A nanobody against a tryptophan- and methionine-rich surface

Broad aromatic rings and flexible methionines offer a binder plenty of greasy surface but few polar groups to fix its position. That was the problem posed by this site on a cyclic-phosphate processing Receiver domain-containing protein from Stanwilliamsviridae. All structures and binding changes described here were predicted by a computational model, and none was observed experimentally.

Target sequence: MRVWLDDLREAPDGWLWLTSSHAAINWLEWARMMNVHPQVWSFDHDLGGDDTSRIVVLWMCEHNFWPVECKVHSANPVGIEWLRGMIQRYAPEGTLK

Starting nanobody: DVQLVESGGGSVQAGGSLRLSCAASGRTSRIQAMAWFRQAPGKEREFVVAIMRIDRSPSYADSVKGRFTISVDNAKDTVYLQMNSLKPEDTAVYYCAAVVDWAKARGYFDYWGLGTQVTVSS

The two are predicted to dock like this:
């Protein structure tokens, strides 16, 4: 399972496209209940309006529930640094690519 | 906008088999995932198996892995649950559930069937 979190840029073929932090967290609650870990999760930072993917990464920290691989595809350099820093610090070694 | 109807429940001796069906109708092209749940008397509803449209790789609960198999007939908008090597512990009402929109999924699933009874005797 590959997940693309982005409100504007369309997911690559075969990826699950989620467009808000709310949708991402609902999917993660479903995935955690079923013990289904995503293979790859690629984050945009800015998800429209005041919404960002920061709360999604915080959810992953809180529940210790991580994709096998995390990537960041944002154009926001402050957002990239925040997301990558949190994943590097709290996710299992080797998660951030 | 989606209706789910389970069928195929019944009584069987331990070690036997049953095949459940979940027929979906309405705006079925919007379904993103389908699952089976079960609820025994006095217990909380428990996950059995789920399958997503985009991946079609099913996820089974440990208690049924190797005994139960989910399959999909897209032409009939129907999902099947083949239950083999049944045990008395499998006795429950089995529910089909579906997700249409992850942003609006309250409690993980938007739509539920009314359930079908499975009873496994010793």

Residues are numbered sequentially along each chain, without an antibody numbering scheme. On the target, a helix carried His22, Ala23, Asn26, Trp27, Trp30, Met33 and Met34. Leu16 and Leu18 lay on a strand, and Met1, Gly14, Trp15, Asn35 and Val36 in loops. Each step changed the running best, initially the starting nanobody, and was compared with it. All changes were to the binder.

The first step was Asp55Gln/Ser59Gly, in CDR2. Asp55 had rested against the target's Met1, while Ser59 only grazed Val36. The calculation was essentially indifferent, and the starting design stayed. Gln55 brushed Met1 and Val36, and Gly59 brushed Met34. Neither original side chain seemed to contribute much in this pose.

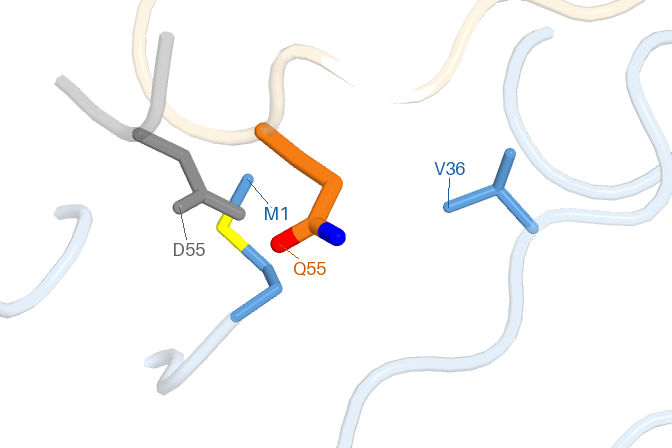
Asp55Gln near target Met1 and Val36, with the old side chain in gray, the new one in orange and target residues in blue. Dashes in these pictures mark polar contacts in a single prediction; the text goes by what most predictions agree on, which may be fewer bonds.

Ile54Val shortened a CDR2 side chain that lay against the target's Met1, Gly14 and Trp15. It was favored by the calculation and became the running best. Val54 kept Gly14 and Trp15 and exchanged Met1 for Leu16. Elsewhere, the binder's Ala33 and Ala50 met Trp30, and its Phe37 met Met34. Losing one carbon may have let the whole face settle closer.

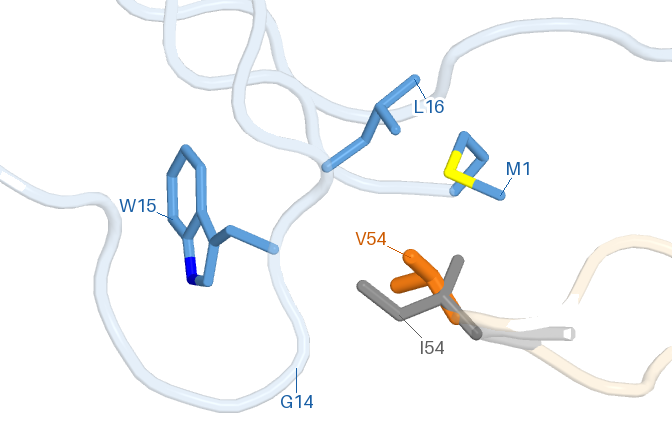
Ile54Val with target Met1, Gly14, Trp15 and Leu16.

Next came Met52Lys/Val99Tyr. Met52 in CDR2 touched the target's Met1, Leu16, Trp27 and Trp30, and Val99 in CDR3 skimmed Trp30. The calculation strongly disfavored the pair, which was dropped. No reliable pose emerged. A charge among nonpolar groups could have been costly, as could a large ring beside Trp30.

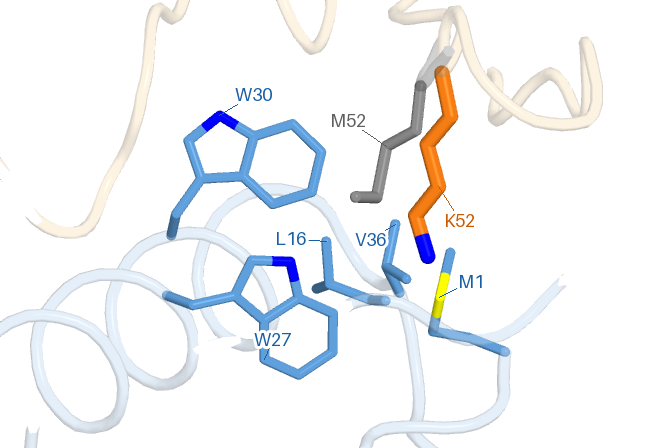
Met52Lys laid onto the earlier design's pose, with target Met1, Leu16, Trp27, Trp30 and Val36.

Ala33Gly/Ser59Leu altered CDR1 and CDR2. The binder's Ala33 touched Trp30, and in the running best Ser59 now hydrogen-bonded to the target backbone at Met34 and Asn35. This step was heavily disfavored and set aside. The model could not place the binder with confidence. Glycine removed a methyl group and leucine a hydroxyl, and either loss might have mattered.

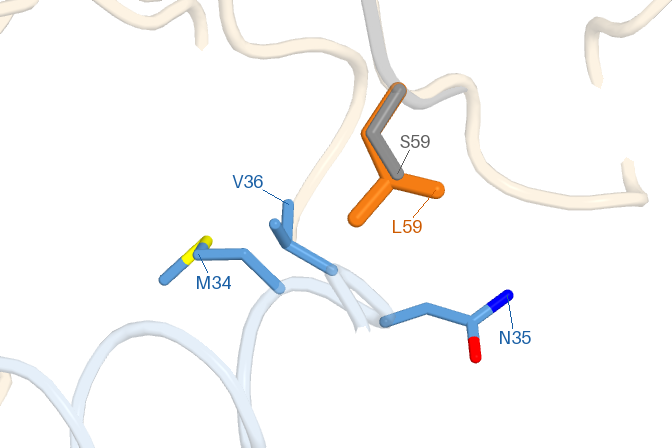
Ser59Leu laid onto the earlier design's pose, with target Met34, Asn35 and Val36.

Ser59Ile changed only the serine that bonded to the backbone of Met34 and Asn35. It was strongly disfavored by the calculation and was not kept. Again the pose was uncertain. Isoleucine's side chain is bulkier and cannot hydrogen-bond, which suggested that this spot suited a small polar residue.

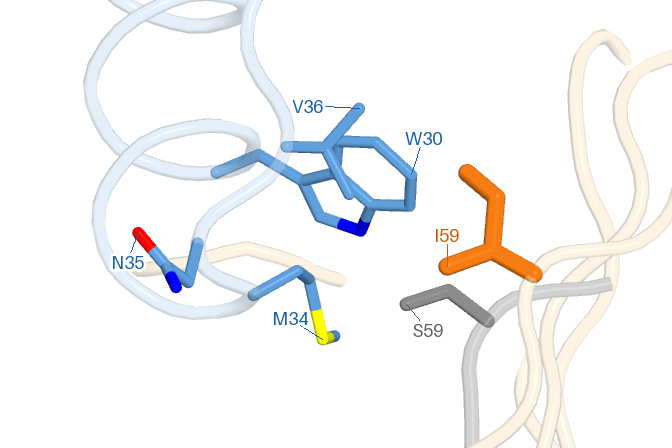
Ser59Ile with target Trp30, Met34, Asn35 and Val36.

Tyr108Ser/Phe109Trp changed neighboring aromatics in CDR3. Tyr108 lay against the target's Glu29, Trp30 and Met33, and Phe109 against Trp30 and Met34. The calculation disfavored this by a wide margin, leaving the running best unchanged. With no dependable pose, the reason remained open: serine may have uncovered the helix, or tryptophan may have crowded it.

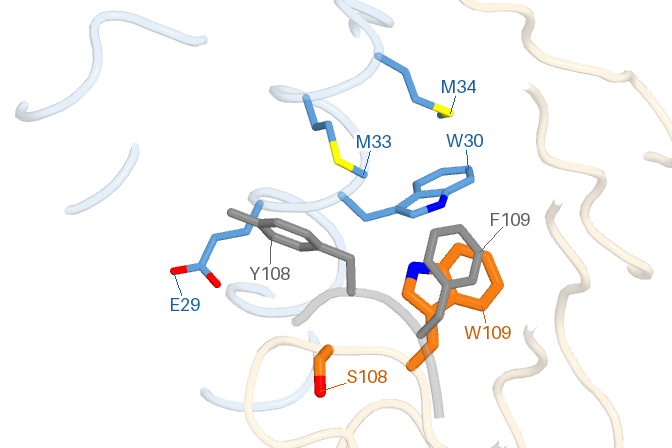
Phe109Trp and Tyr108Ser with target Glu29, Trp30, Met33 and Met34.

In Ala103Gly/Tyr108Leu, the same tyrosine changed along with CDR3's Ala103, which touched the target's Ala23 and made backbone hydrogen bonds to His22 and Asn26. The calculation favored the pair, and it joined Val54 in the running best. Gly103 only grazed its former partners. Leu108 kept Trp30 and Met33 but not Glu29, and the binder's Val99 now pressed on Trp30. Smaller residues may have improved the fit around that ring enough to offset the lost bonds, though neither change could be credited alone.

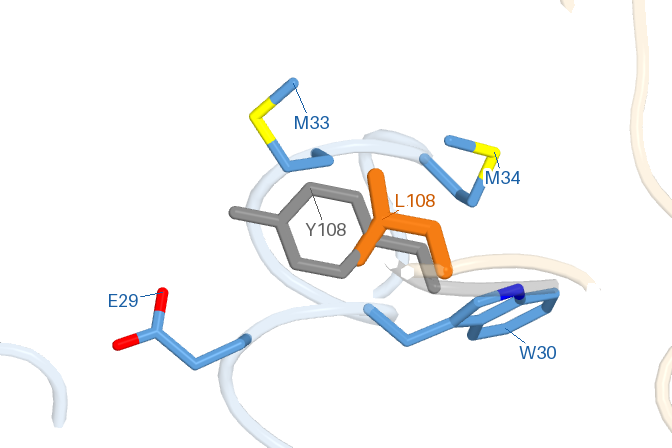
Tyr108Leu with target Glu29, Trp30, Met33 and Met34.

Gly103Ser/Leu108Tyr revisited both positions, where glycine skimmed His22, Ala23 and Asn26 and leucine covered Trp30 and Met33. It was disfavored, so glycine and leucine stayed. Ser103 made a backbone hydrogen bond to Asn26, but Tyr108 hardly reached Trp30 and lost Met33. The added bond apparently did not make up for the thinner nonpolar contact.

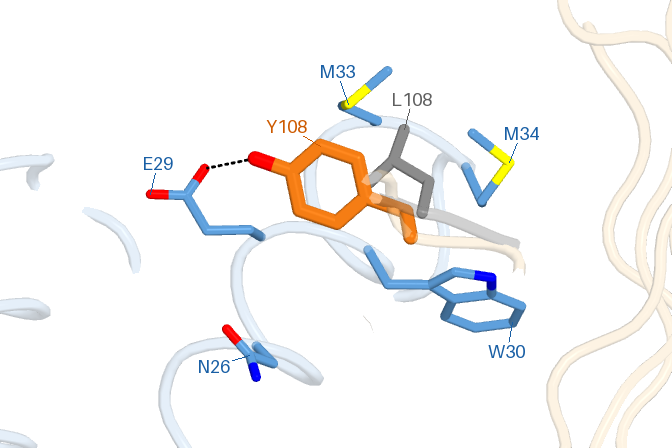
Leu108Tyr with target Asn26, Glu29, Trp30, Met33 and Met34.

Arg56Gly/Ala105Leu followed. Arg56 in CDR2 had no persistent contact with the target, and Ala105 in CDR3 only brushed His22 and Asn26. Strongly favored by the calculation, this became the running best. Leu105 lay against Asn26 and made a backbone hydrogen bond to it, Leu108 gained a backbone hydrogen bond to Trp30, and Asp55 eased away from Met1. Gly56 made no lasting contact. Better seating of CDR3 was a plausible reason, but removing arginine's charge or loosening CDR2 could also have helped.

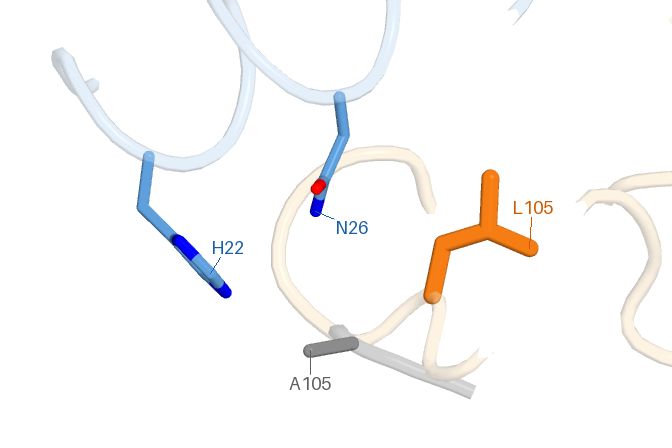
Ala105Leu with target His22 and Asn26.

Asp55Gly/Ser59Leu replaced an aspartate that now barely reached Met1 and the serine bonded to the backbone of Met34 and Asn35. The calculation weighed heavily against it, and it was discarded. The pose shifted, with Gly55 grazing Val36 and Leu59 lying on Met33 and Met34. The binder's framework residues Phe37 and Phe47 both lost Met34. New greasy contacts seemed a poor substitute for bonds that may have held the binder in register.

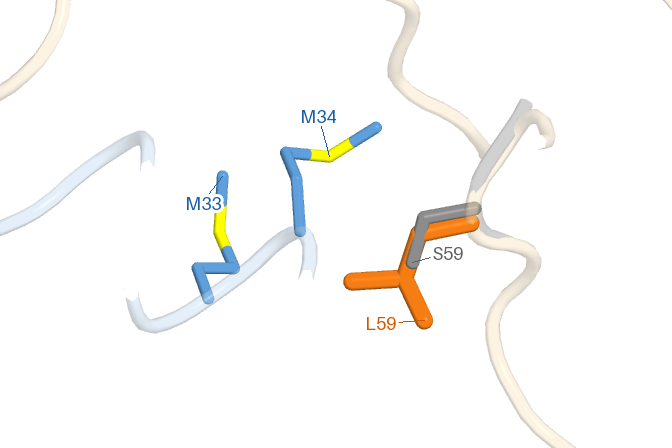
Ser59Leu with target Met33 and Met34, the old binder laid onto the new pose.

Met52Leu/Val54Tyr changed the two CDR2 residues that shared the target's Met1 and Leu16. Met52 also reached Trp27 and Trp30, and Val54 reached Gly14 and Trp15. The pair was sharply disfavored and went no further. Leu52 retained only Met1 and Trp30, Tyr54 found no stable contact, and Ser59 lost its bond to Asn35. Branched leucine may have lacked methionine's reach, and tyrosine was probably too large for valine's place.

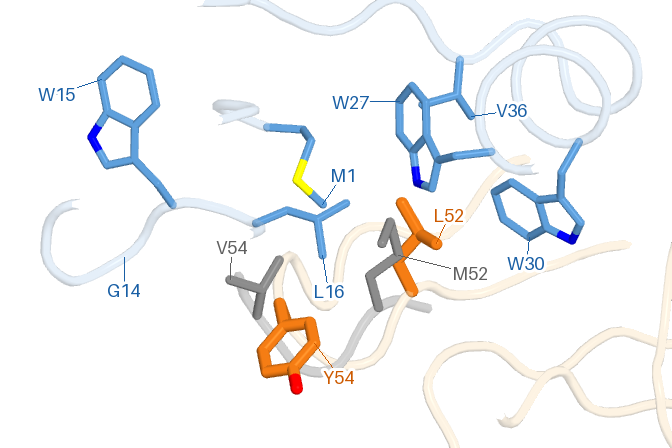
Met52Leu and Val54Tyr with target Met1, Gly14, Trp15, Leu16, Trp27, Trp30 and Val36.

Trp102Phe reduced a CDR3 residue that spanned the target's Leu18, Ala23, Trp27 and Trp30 and made a backbone hydrogen bond to Asn26. The calculation disfavored it, and tryptophan was retained. Phe102 kept the bond and both target tryptophans but lost Leu18 and Ala23. The binder's Met52, Leu105 and Leu108 each lost a contact too, suggesting that the larger ring supported the surrounding fit.

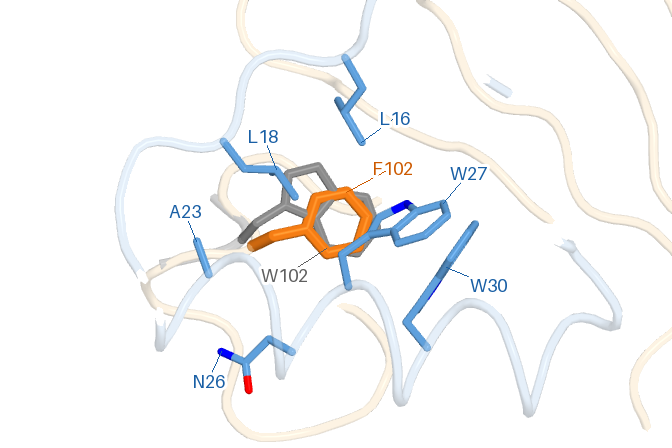
Trp102Phe with target Leu16, Leu18, Ala23, Asn26, Trp27 and Trp30.

Met52Phe/Gly103Phe put rings in place of the methionine touching Met1, Leu16, Trp27 and Trp30 and the glycine skimming His22, Ala23 and Asn26. This was strongly disfavored by the calculation and was not carried forward. No trustworthy pose was found. Either rigid ring might have been too bulky for its position.

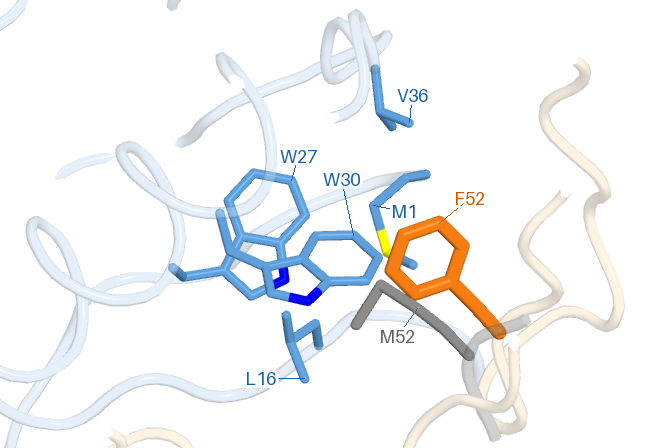
Met52Phe laid onto the earlier design's pose, with target Met1, Leu16, Trp27, Trp30 and Val36.

With Ala50Trp/Ser59Gly, CDR2 exchanged an alanine touching Trp30 and Met34 and the serine bonded to the backbone of Met34 and Asn35. The calculation disfavored the result by a large margin, so the running best stood. Trp50 kept alanine's partners, added Val36 and hydrogen-bonded to the Met34 backbone. However, Gly59 had no lasting contact, the binder's Ala33 and Val99 lost Trp30, and Met52 lost Trp27. The large ring may have propped the surfaces apart. Gly59 had been tolerated in the first step, but serine had not then been making its bonds.

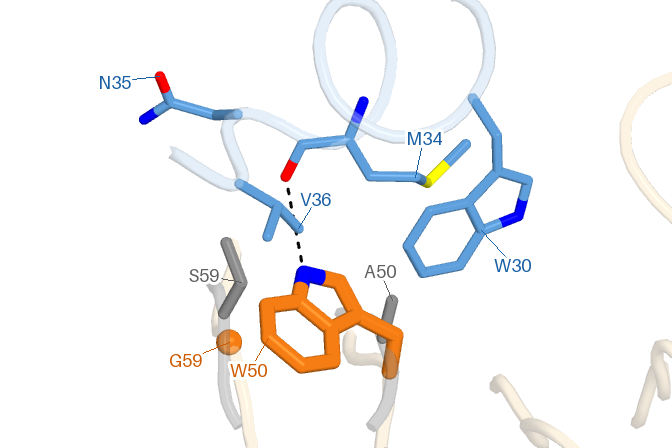
Ala50Trp and Ser59Gly with target Trp30, Met34, Asn35 and Val36.

Trp102Tyr put a phenol where the indole had contacted Leu18, Ala23, Trp27 and Trp30, with a backbone bond to Asn26. It was heavily disfavored and left behind. Tyr102 kept all of these except Ala23, while Leu105 no longer lay against Asn26. Such modest losses did not explain the size of the penalty, although a hydroxyl in nonpolar surroundings might have contributed.

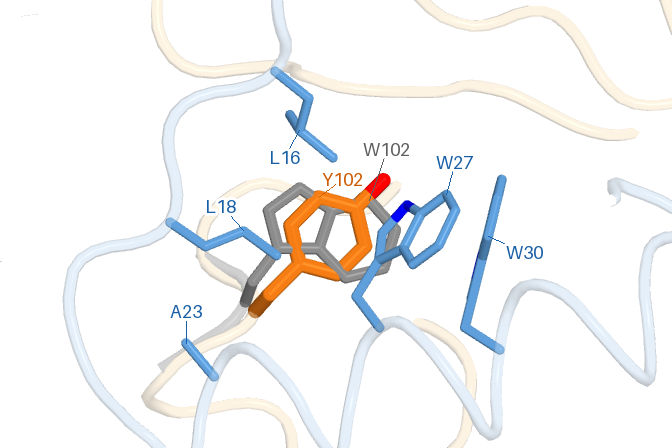
Trp102Tyr with target Leu16, Leu18, Ala23, Trp27 and Trp30.

Ala50Met/Trp102Leu enlarged the alanine beside Trp30 and Met34 and shrank the tryptophan reaching from Leu18 to Trp30. The calculation strongly disfavored the combination, and it was dropped. The binder had no convincing placement. Crowding at position 50 and a gap at 102 were both plausible, but could not be separated.

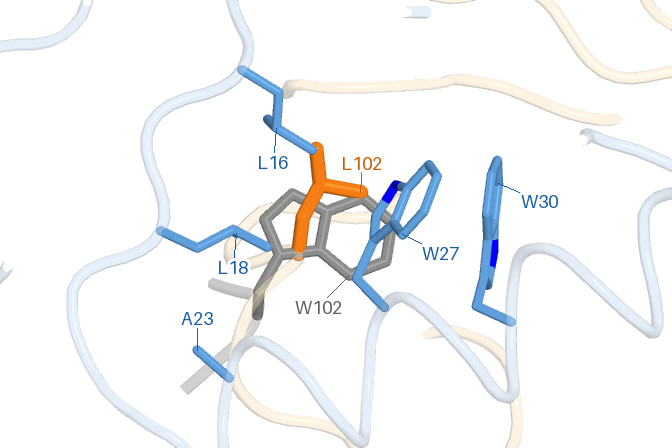
Trp102Leu laid onto the earlier design's pose, with target Leu16, Leu18, Ala23, Trp27 and Trp30.

Val99Ile/Trp102Phe combined two CDR3 changes, at the valine resting on Trp30 and the tryptophan covering Leu18, Ala23, Trp27 and Trp30. It was strongly disfavored, more so than Trp102Phe alone, and was not adopted. Ile99 still touched Trp30, and Phe102 again missed Leu18 and Ala23. Among other losses, the binder's Ala50 parted from Met34. At least alongside Phe102, the extra carbon at 99 appeared to be a burden.

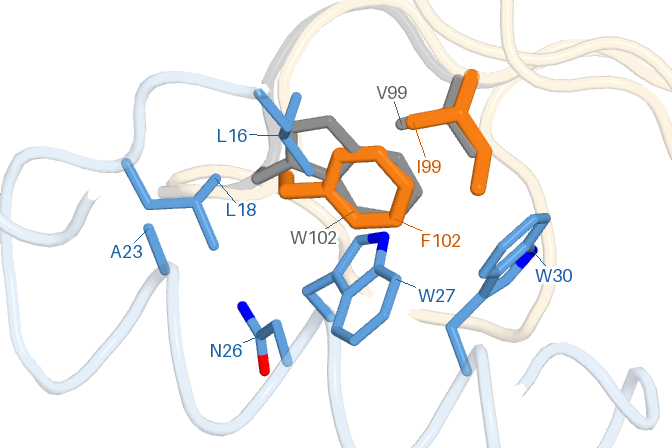
Trp102Phe and Val99Ile with target Leu16, Leu18, Ala23, Asn26, Trp27 and Trp30.

The best design overall carried Ile54Val/Arg56Gly/Ala103Gly/Ala105Leu/Tyr108Leu. The calculation strongly favored it over the start and modelled its interface with confidence.

Final nanobody: DVQLVESGGGSVQAGGSLRLSCAASGRTSRIQAMAWFRQAPGKEREFVVAIMRVDGSPSYADSVKGRFTISVDNAKDTVYLQMNSLKPEDTAVYYCAAVVDWGKLRGLFDYWGLGTQVTVSS

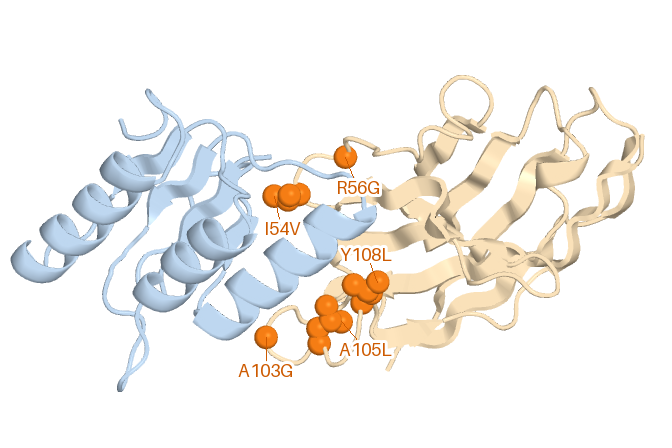
The final complex, with the target in pale blue, the binder in pale orange and side chains that differ from the start as orange spheres.

The predictions favored a close nonpolar fit around the target's Trp30 and Met34. The binder supplied it with small Ala33, Ala50 and Val99, with Leu108 and Phe109, and with framework Phe37 and Phe47. Tryptophan at 102, reaching Leu18, Ala23, Trp27 and Trp30, was preferred to both other aromatics tried. Flexible Met52 and compact Val54 covered the patch around Met1 and Leu16. Ser59 provided a small hydrogen-bonding group for the backbone of Met34 and Asn35, while the binder's backbone at 102 and 105 engaged Asn26. Leu105 and Leu108 were each favored in company with a glycine, at 56 and 103 respectively.

The predictions argued against bulky nonpolar residues at 59 and smaller rings at 102. Less certainly, because those changes came in pairs, they argued against charge at 52, a ring at 52, 54 or 103, and added bulk at 50 or 99. What they favored was broad coverage from Trp102, with neighbors small enough to let the rest of the surface close in.